Mutating a nanobody against a HicA family toxin

The target is an addiction module toxin of the HicA family from unclassified Candidatus Rokubacteria, or possibly one domain of it: MTPRVPALKPQKVIRTFQNAGYILDHIEGSHYFFTHLRNPAIHFSVPHHSGEMKRSTLAKILKRAKLTLEEFLRHDP

The starting binder is a 126-residue nanobody: EVQLVESGGGLVQPGGSLRLSCAASGRIDDRYVMAWFRQAPGQEREFVAGIALSRGYTLYADSVRGRFTNSRDNSKNTLYLQMNSLRAEDTAVYYCAAIDDELGVISNSPRLYDYWGQGTLVTVSS

A model of the two together, with the target as the first chain:
Amino acid sequence: MTPRVPALKPQKVIRTFQNAGYILDHIEGSHYFFTHLRNPAIHFSVPHHSGEMKRSTLAKILKRAKLTLEEFLRHDP
Amino acid sequence: EVQLVESGGGLVQPGGSLRLSCAASGRIDDRYVMAWFRQAPGQEREFVAGIALSRGYTLYADSVRGRFTNSRDNSKNTLYLQMNSLRAEDTAVYYCAAIDDELGVISNSPRLYDYWGQGTLVTVSS
Repeated sequence: MTPRVPALKPQKVIRTFQNAGYILDHIEGSHYFFTHLRNPAIHFSVPHHSGEMKRSTLAKILKRAKLTLEEFLRHDP
Repeated sequence: EVQLVESGGGLVQPGGSLRLSCAASGRIDDRYVMAWFRQAPGQEREFVAGIALSRGYTLYADSVRGRFTNSRDNSKNTLYLQMNSLRAEDTAVYYCAAIDDELGVISNSPRLYDYWGQGTLVTVSS
């Protein structure tokens, strides 16, 4: 956990993953499922619910995306 | 309602170039994602290139990276696909697709796109 992570709206998280080069595979319910065209073994979902995403939820998503928090934040729109 | 019309397909030699155009009519704003898909005989429709109009962000299928360039003419609602260094395996019907989605996220899944053109045939033969 880092104390410097800003409040995380799911819409911003989703657009940040797009900026980082992940592509949307499908949507199921409120979850956006991403993959990477060069690394198709990478797959994860981002929940798009009202309200802010918990930092622990983002940490789990980043682990599945094989992306560090620092790398993720560099693509923040 | 959005209508999409592709043009620019044709016969070209390996190593040659073509530029495809997708003219959009109707209400297109910056929330749209536009993409090119292609379908070769006996194959499923596959993602080629996409652009999220809000920021001009583009993604390319790995098989075309470095050879194809997606661009738009902001004043004319037209998406272009410049195809260089063409190969026989690029032979396919090329489709333009669009979706108006709240987040404007590029997808490689054809089923997420609401609007489709009729396709333009590209043949690369030796």

Residues are numbered sequentially along each chain, not by an antibody scheme. Every structure and binding outcome described here is computed rather than measured.

The site centres on a target strand carrying I23 and L24, flanked by a helix bearing Q11, I14, R15, Q18 and N19. The nanobody's third binding loop, CDR3, runs along the strand, with I106 and N108 hydrogen bonding to target L24 backbone to backbone. CDR2 meets target Q18, N19, G21 and I23, while the framework reaches target I23, L37 and R38. Each variant is built from the best design so far, the current lead, which at first is the starting nanobody.

1. S107Y/S109M changes two CDR3 serines. S107 rests on target L24 and hydrogen bonds to its backbone, while S109 only grazes target L24 and D25. Engineered into the current lead, the pair is predicted to loosen binding greatly, and is dropped. No reliable binding pose emerges. Losing the serine hydrogen bond or crowding the strand with larger side chains could be responsible.

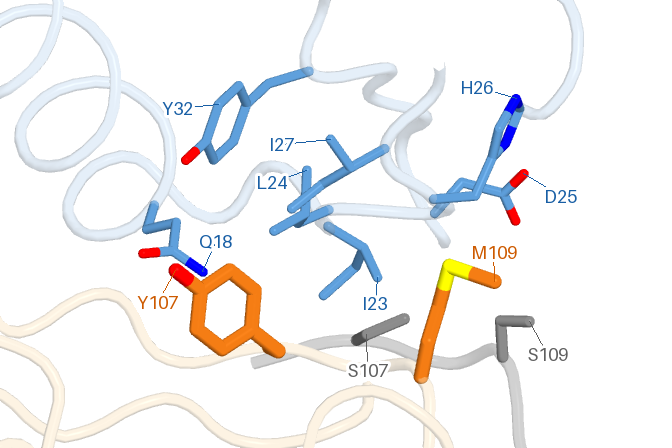
S107Y/S109M near target L24, D25 and H26, with old side chains in gray, new ones in orange and target residues in blue. Only one of the repeated predictions is pictured each time, with dashes for its possible hydrogen bonds; only those that persist from model to model count as bonds in the text.

2. L59E/G104Y/I106F spans two loops. L59 in CDR2 lies against target G21 and I23, G104 skims target Q18, and I106 covers target I23 while its backbone bonds to Q18 and L24. The variant performs far worse than the current lead in the predictions. Its placement is uncertain, but a charge and a bulky ring may both be awkward beside the nonpolar target I23.

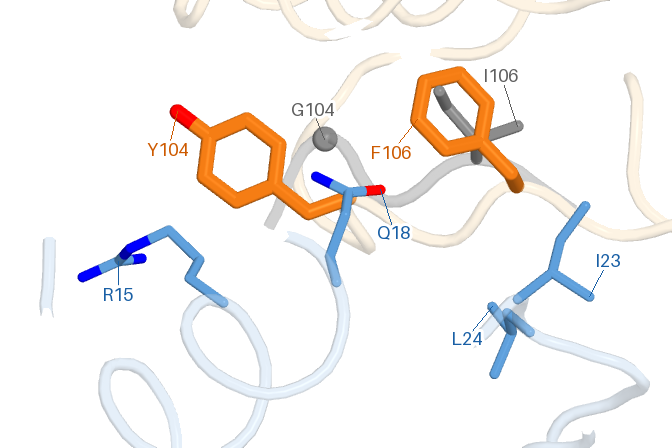
I106F and G104Y overlaid on the earlier pose, near target R15, Q18, I23 and L24.

3. G104D/V105Y/R111N alters the glycine beside target Q18, the valine touching target L24 and F34, and an arginine with no lasting target contact. Under this variant, interaction with the target is expected to be strongly disfavoured. There are no dependable new contacts to inspect. The loop may need glycine's flexibility at 104, or tyrosine may be too large at 105.

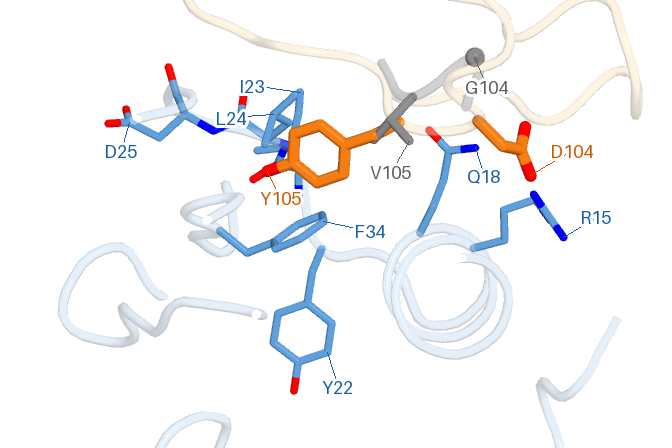
V105Y and G104D overlaid on the earlier pose, near target Q18, L24 and F34.

4. L59P/I106K replaces two aliphatic side chains that meet target I23. The predicted interface is likely far worse than that of the current lead, and the binder finds no convincing position. Proline may distort the backbone at 59, while lysine would bring a charge to a nonpolar contact.

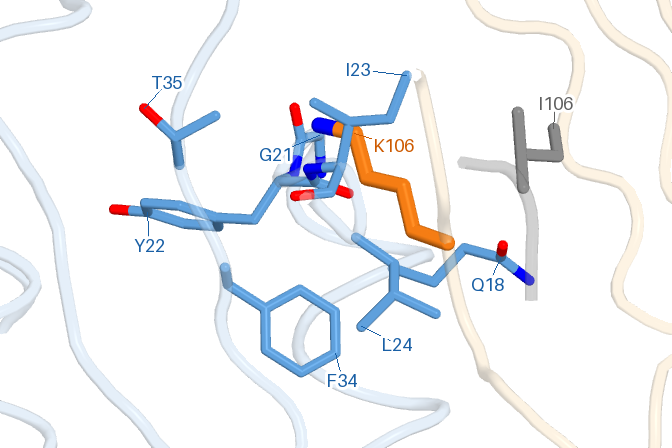
I106K overlaid on the earlier pose, near target Q18, I23 and L24.

5. Y57V/L103P changes Y57 in CDR2, which lies on target Q18 and N19 and bonds to the Q18 backbone, and L103 in CDR3, which touches target Q11, I14, Y32 and H48. Together, the mutations tighten predicted binding, and the variant becomes the current lead. V57 keeps both neighbours without the hydrogen bond, and P103 retains only target Y32. Binder V105 trades target F34 for I14 and R15, and binder I106 settles against target Q18. A closer fit to the helix may outweigh the lost contacts, though neither mutation can be credited alone.

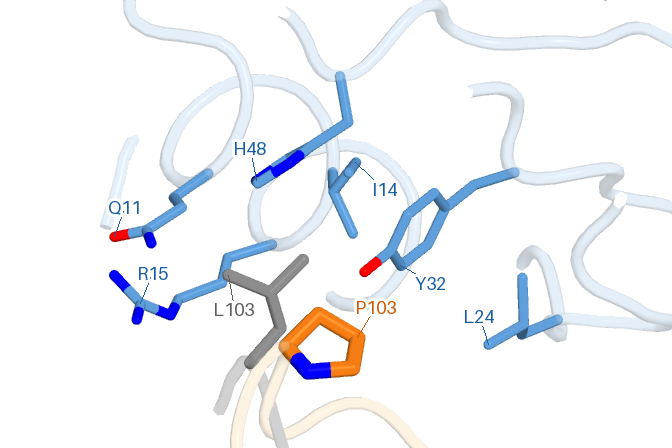
L103P among target Q11, I14, Y32 and H48.

6. I106D/S107A/S109P rewrites the segment along the strand, where I106 now touches target Q18 and I23, S107 bonds to target L24, and S109 sits at the fringe. The variant is computed to perform far worse than the current lead, with no trustworthy pose. An added charge, a missing hydroxyl and a constrained backbone could each disturb the pairing with the strand.

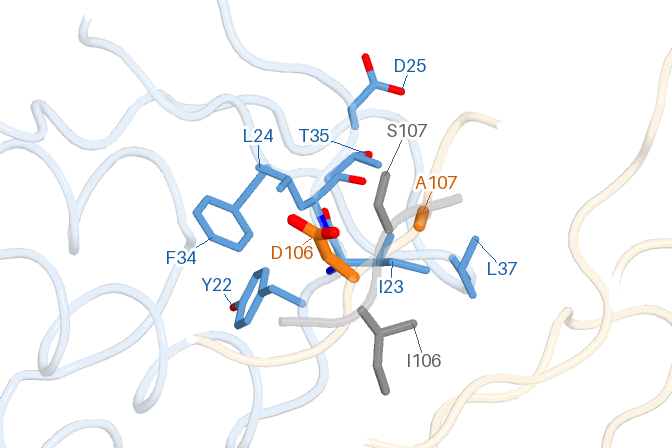
I106D and S107A overlaid on the earlier pose, near target I23, L24 and D25.

7. L59M/L112I exchanges the leucine on target G21 and I23 and the CDR3 leucine on target L24 and I27. With these mutations, the modelled interaction is heavily disfavoured. No clear arrangement emerges, so contacts cannot explain the loss. Both replacements are hydrophobic, which suggests that shape also matters at one or both positions.

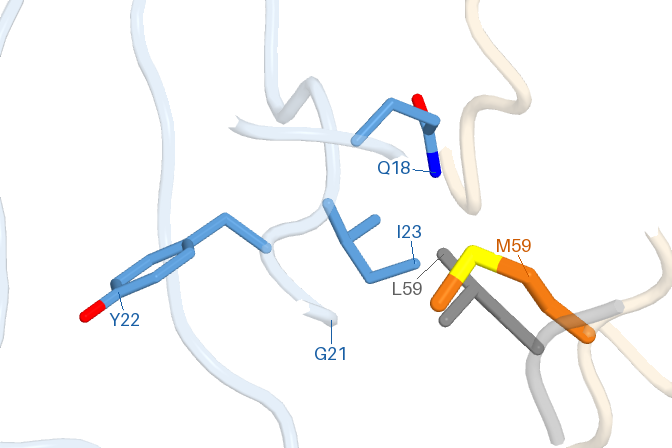
L59M beside target G21, Y22 and I23.

8. S107G/S109I removes the side chain that bonds to the target L24 backbone and enlarges the serine near target D25. The computed interface is likely much poorer than the current lead's, and its geometry is unresolved. As in variants 1 and 6, the S107 hydroxyl may be missed, but S109 changes in each of them too.

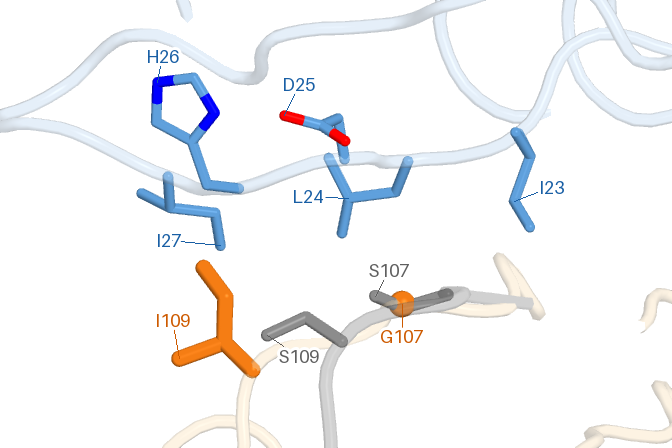
S107G/S109I along target I23, L24, D25, H26 and I27.

9. L59Y/I106T swaps the leucine on target G21 and I23 for an aromatic residue, and the isoleucine on target Q18 and I23 for a smaller, polar one. Built into the current lead, the pair is expected to weaken binding sharply. The pose is indeterminate. Threonine keeps isoleucine's branching but offers less nonpolar surface, and tyrosine may not fit at 59.

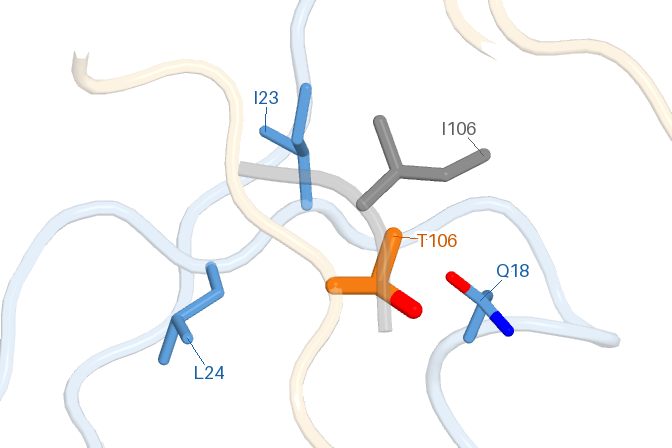
I106T overlaid on the earlier pose, near target Q18, I23 and L24.

10. A52E/I106S mutates a CDR2 alanine that just brushes target Q18, along with the isoleucine on target Q18 and I23. The variant fares far worse than the current lead in the modelling and cannot be placed reliably. Serine probably leaves target I23 poorly covered, and there may be little room for glutamate at 52.

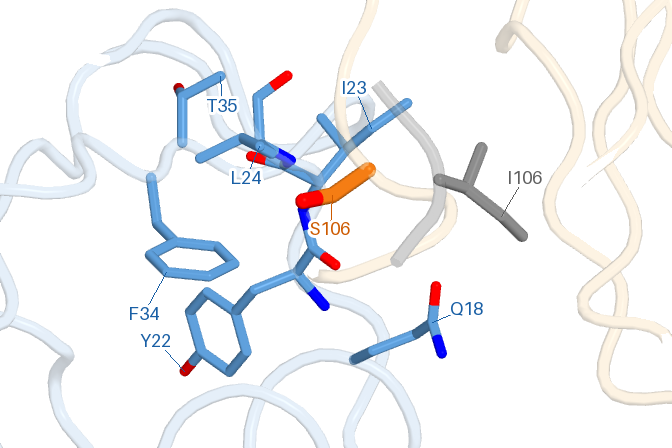
I106S overlaid on the earlier pose, near target Q18, I23 and L24.

11. R55G/P103L/L112Q changes R55 in CDR2, which touches target P77, P103 on target Y32, and L112 on target L24 and I27. Under this variant, interaction is predicted to be favoured, and it becomes the current lead. G55 has no persistent contact, and Q112 meets target H26. The restored L103 again reaches target Q11, I14, Y32 and H48, and its backbone bonds to target R15. The binder's G104 backbone bonds to target Q18, D62 meets target R38, and V105 returns to target F34, leaving I14, R15 and Q18. Better anchoring of 103 and 104 on the helix is a plausible reason, although the three mutations are not tested separately.

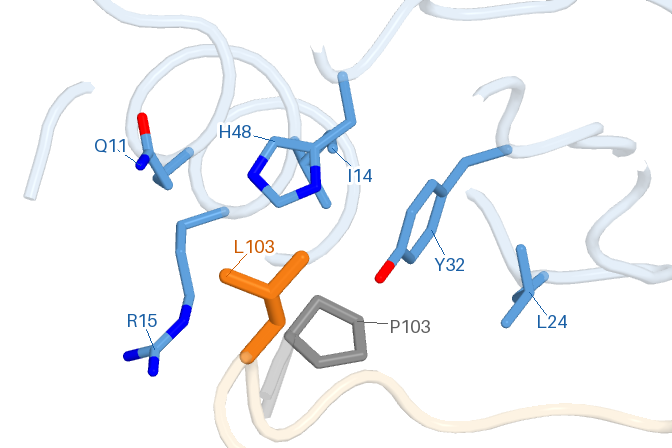
P103L among target Q11, I14, R15, Y32 and H48.

12. L59N/I106T puts polar residues in place of the leucine and isoleucine that share target I23. The modelled interface is likely far inferior to the current lead's, with no credible pose. Threonine is the common element with variant 9, which points toward a need for hydrophobic bulk at 106, but both variants also give up L59.

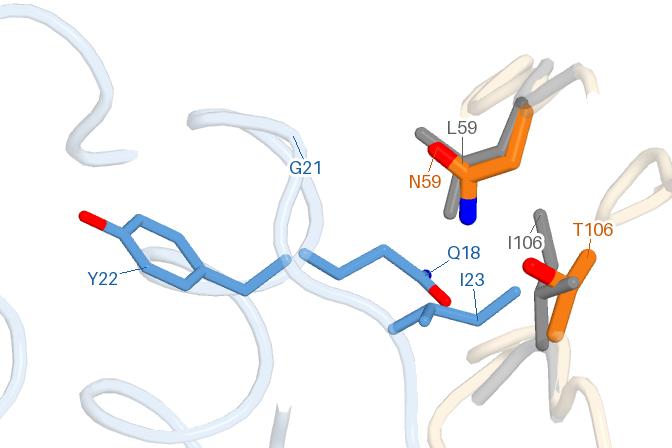
L59N/I106T overlaid on the earlier pose, near target Q18, G21 and I23.

13. A52L/V105H enlarges the alanine at the edge of target Q18 and replaces the valine on target L24 and F34. Introduced into the current lead, these mutations greatly loosen predicted binding. New contacts cannot be assigned. Histidine may be too polar for this hydrophobic patch, or leucine may crowd the space around 52.

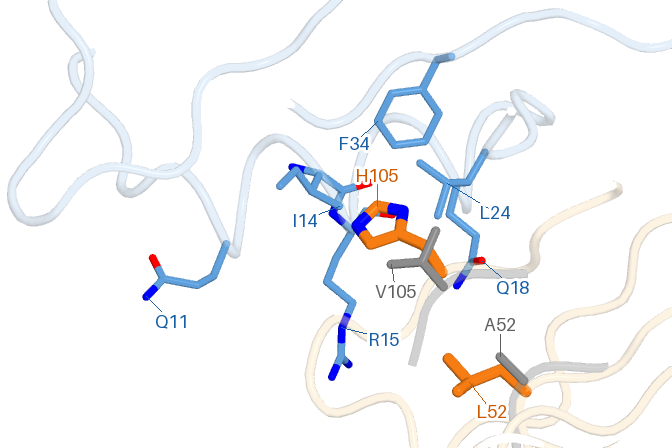
A52L/V105H overlaid on the earlier pose, near target Q18, L24 and F34.

14. V105I/N108W/Q112Y alters the valine on target L24 and F34, the glutamine on target H26, and N108, which touches target I23 and pairs with the L24 backbone. The variant is predicted to perform much worse than the current lead and has no well-defined pose. Tryptophan could disrupt the backbone pairing, so the result says little about the milder V105I.

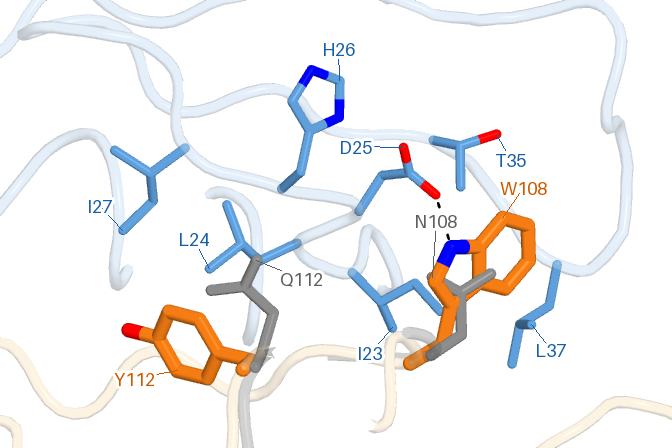
N108W and Q112Y near target I23, L24, H26 and L37.

15. V105E/S109D places acids at the valine contacting target L24 and F34 and the serine skirting target L24 and D25. Here the computed interaction is strongly disfavoured relative to the current lead. Without a dependable structure, the reasons are conjectural: glutamate would be costly to bury, and aspartate could repel target D25.

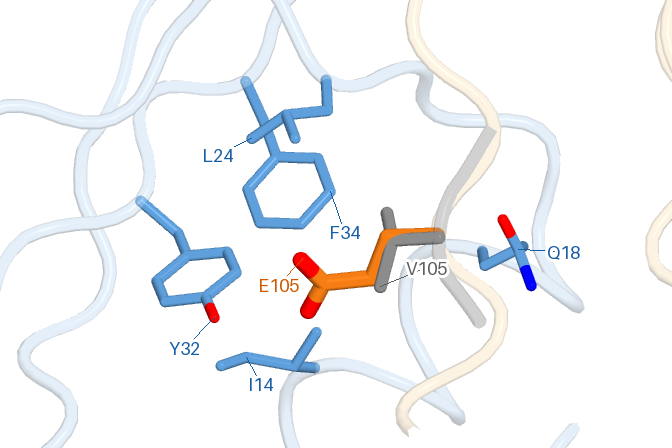
V105E overlaid on the earlier pose, near target I14, L24, Y32 and F34.

16. I106W/Q112Y substitutes aromatics for the isoleucine on target Q18 and I23 and the glutamine on target H26. The predicted interface is likely far weaker than the current lead's, and the binder's position is in doubt. Tryptophan may be too large to let the backbones pair, though Q112Y, shared with variant 14, could also be responsible.

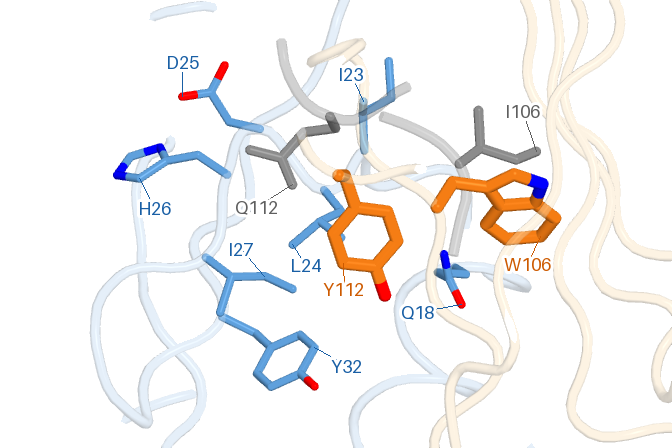
I106W/Q112Y near target Q18, I23, L24 and H26.

17. L103I/G104I changes the leucine among target Q11, I14, Y32 and H48 and the glycine whose backbone bonds to target Q18. Added to the current lead, the pair is expected to loosen binding severely. No firm pose results. Adjacent side chains that branch close to the backbone may prevent the loop from bending against the helix.

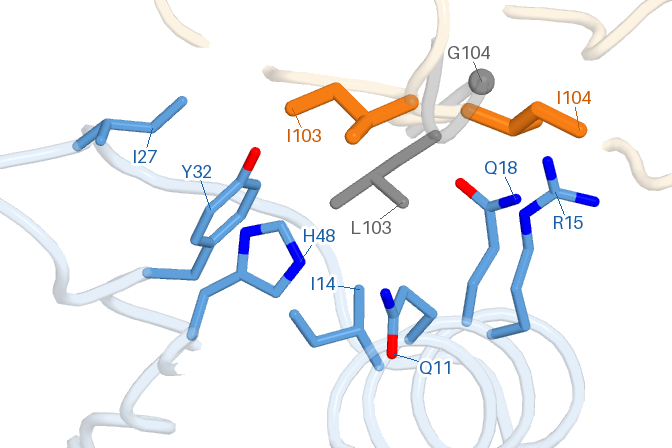
L103I/G104I overlaid on the earlier pose, near target Q11, I14, Q18 and Y32.

18. V105L/Q112L lengthens the valine on target L24 and F34 and reverts the glutamine on target H26 to leucine. The variant performs better than the current lead in the predictions and takes its place. L105 touches target I14, Q18, L24 and Y32, and L112 returns to target L24. Leucine's extra reach at 105 appears to bridge helix and strands, though renewed hydrophobic contact at 112 may contribute as well.

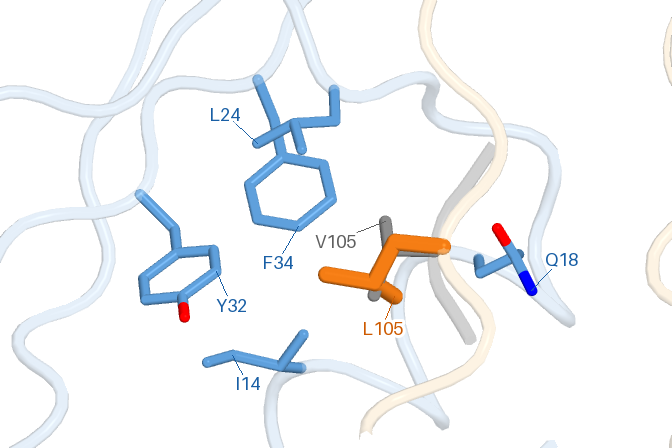
V105L among target I14, Q18, L24, Y32 and F34.

19. E102D/N108H shortens a CDR3 glutamate with no stable target contact and replaces the asparagine that lies on target I23 and pairs with L24. Under this variant, interaction is predicted to be greatly disfavoured, so the current lead stands. The complex is too uncertain to interpret in detail. As in variant 14, a ring may fit poorly at 108, or the change at 102 may reshape the loop.

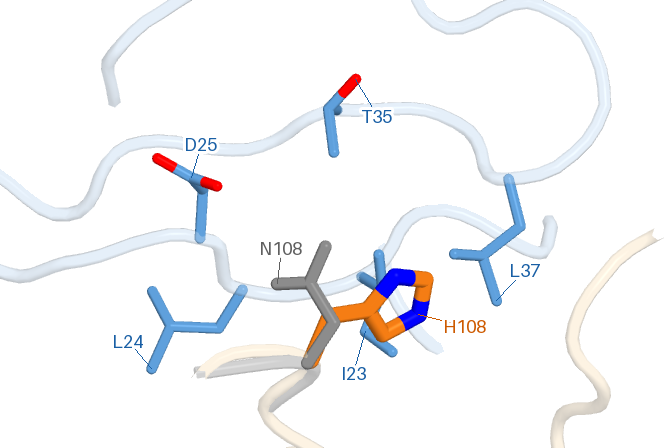
N108H overlaid on the earlier pose, near target I23, L24 and L37.

The best design overall is variant 18: EVQLVESGGGLVQPGGSLRLSCAASGRIDDRYVMAWFRQAPGQEREFVAGIALSGGVTLYADSVRGRFTNSRDNSKNTLYLQMNSLRAEDTAVYYCAAIDDELGLISNSPRLYDYWGQGTLVTVSS

It differs from the start by R55G/Y57V/V105L, since positions 103 and 112 have both returned to leucine. Its predicted binding is far better than that of the starting nanobody, although the modelled interface carries only moderate confidence.

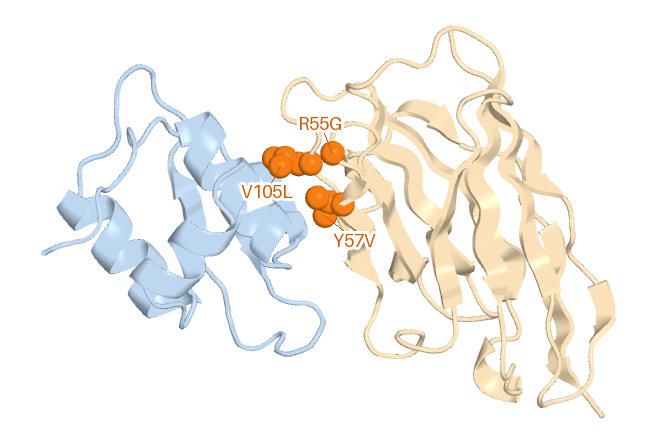
The final complex, with the target in pale blue, the binder in pale orange and the R55G/Y57V/V105L changes as orange spheres.

For this target, the predictions favour a binder that pairs its backbone with the strand at target L24 and surrounds target I23 and L24 with medium-sized hydrophobic side chains. Binder I106 and N108 supply the pairing, and the small hydroxyl side chain of S107 adds a hydrogen bond. Binder F47, L59 and I106 cover target I23, while L105 and L112 cover target L24. Toward the helix, the preferred arrangement has leucine at 103 on target Q11 and Y32, glycine at 104 bonding to target Q18, and leucine at 105 reaching target I14. Smaller CDR2 residues, glycine at 55 and valine at 57, accompany the predicted gains, and there is some latitude at 103 and 112, where proline and glutamine each appear in an improved variant.

The predictions argue against charged, polar or aromatic replacements at binder positions 59, 105 and 106, side chains at 104, rings at 108, larger residues at 52, and replacing the serines at 107 and 109 together. Because every variant combines mutations, these preferences are inferred from patterns across variants. Overall, the predictions favour leaving the segment from 106 to 109 and L59 intact, with well-fitting aliphatic side chains around them.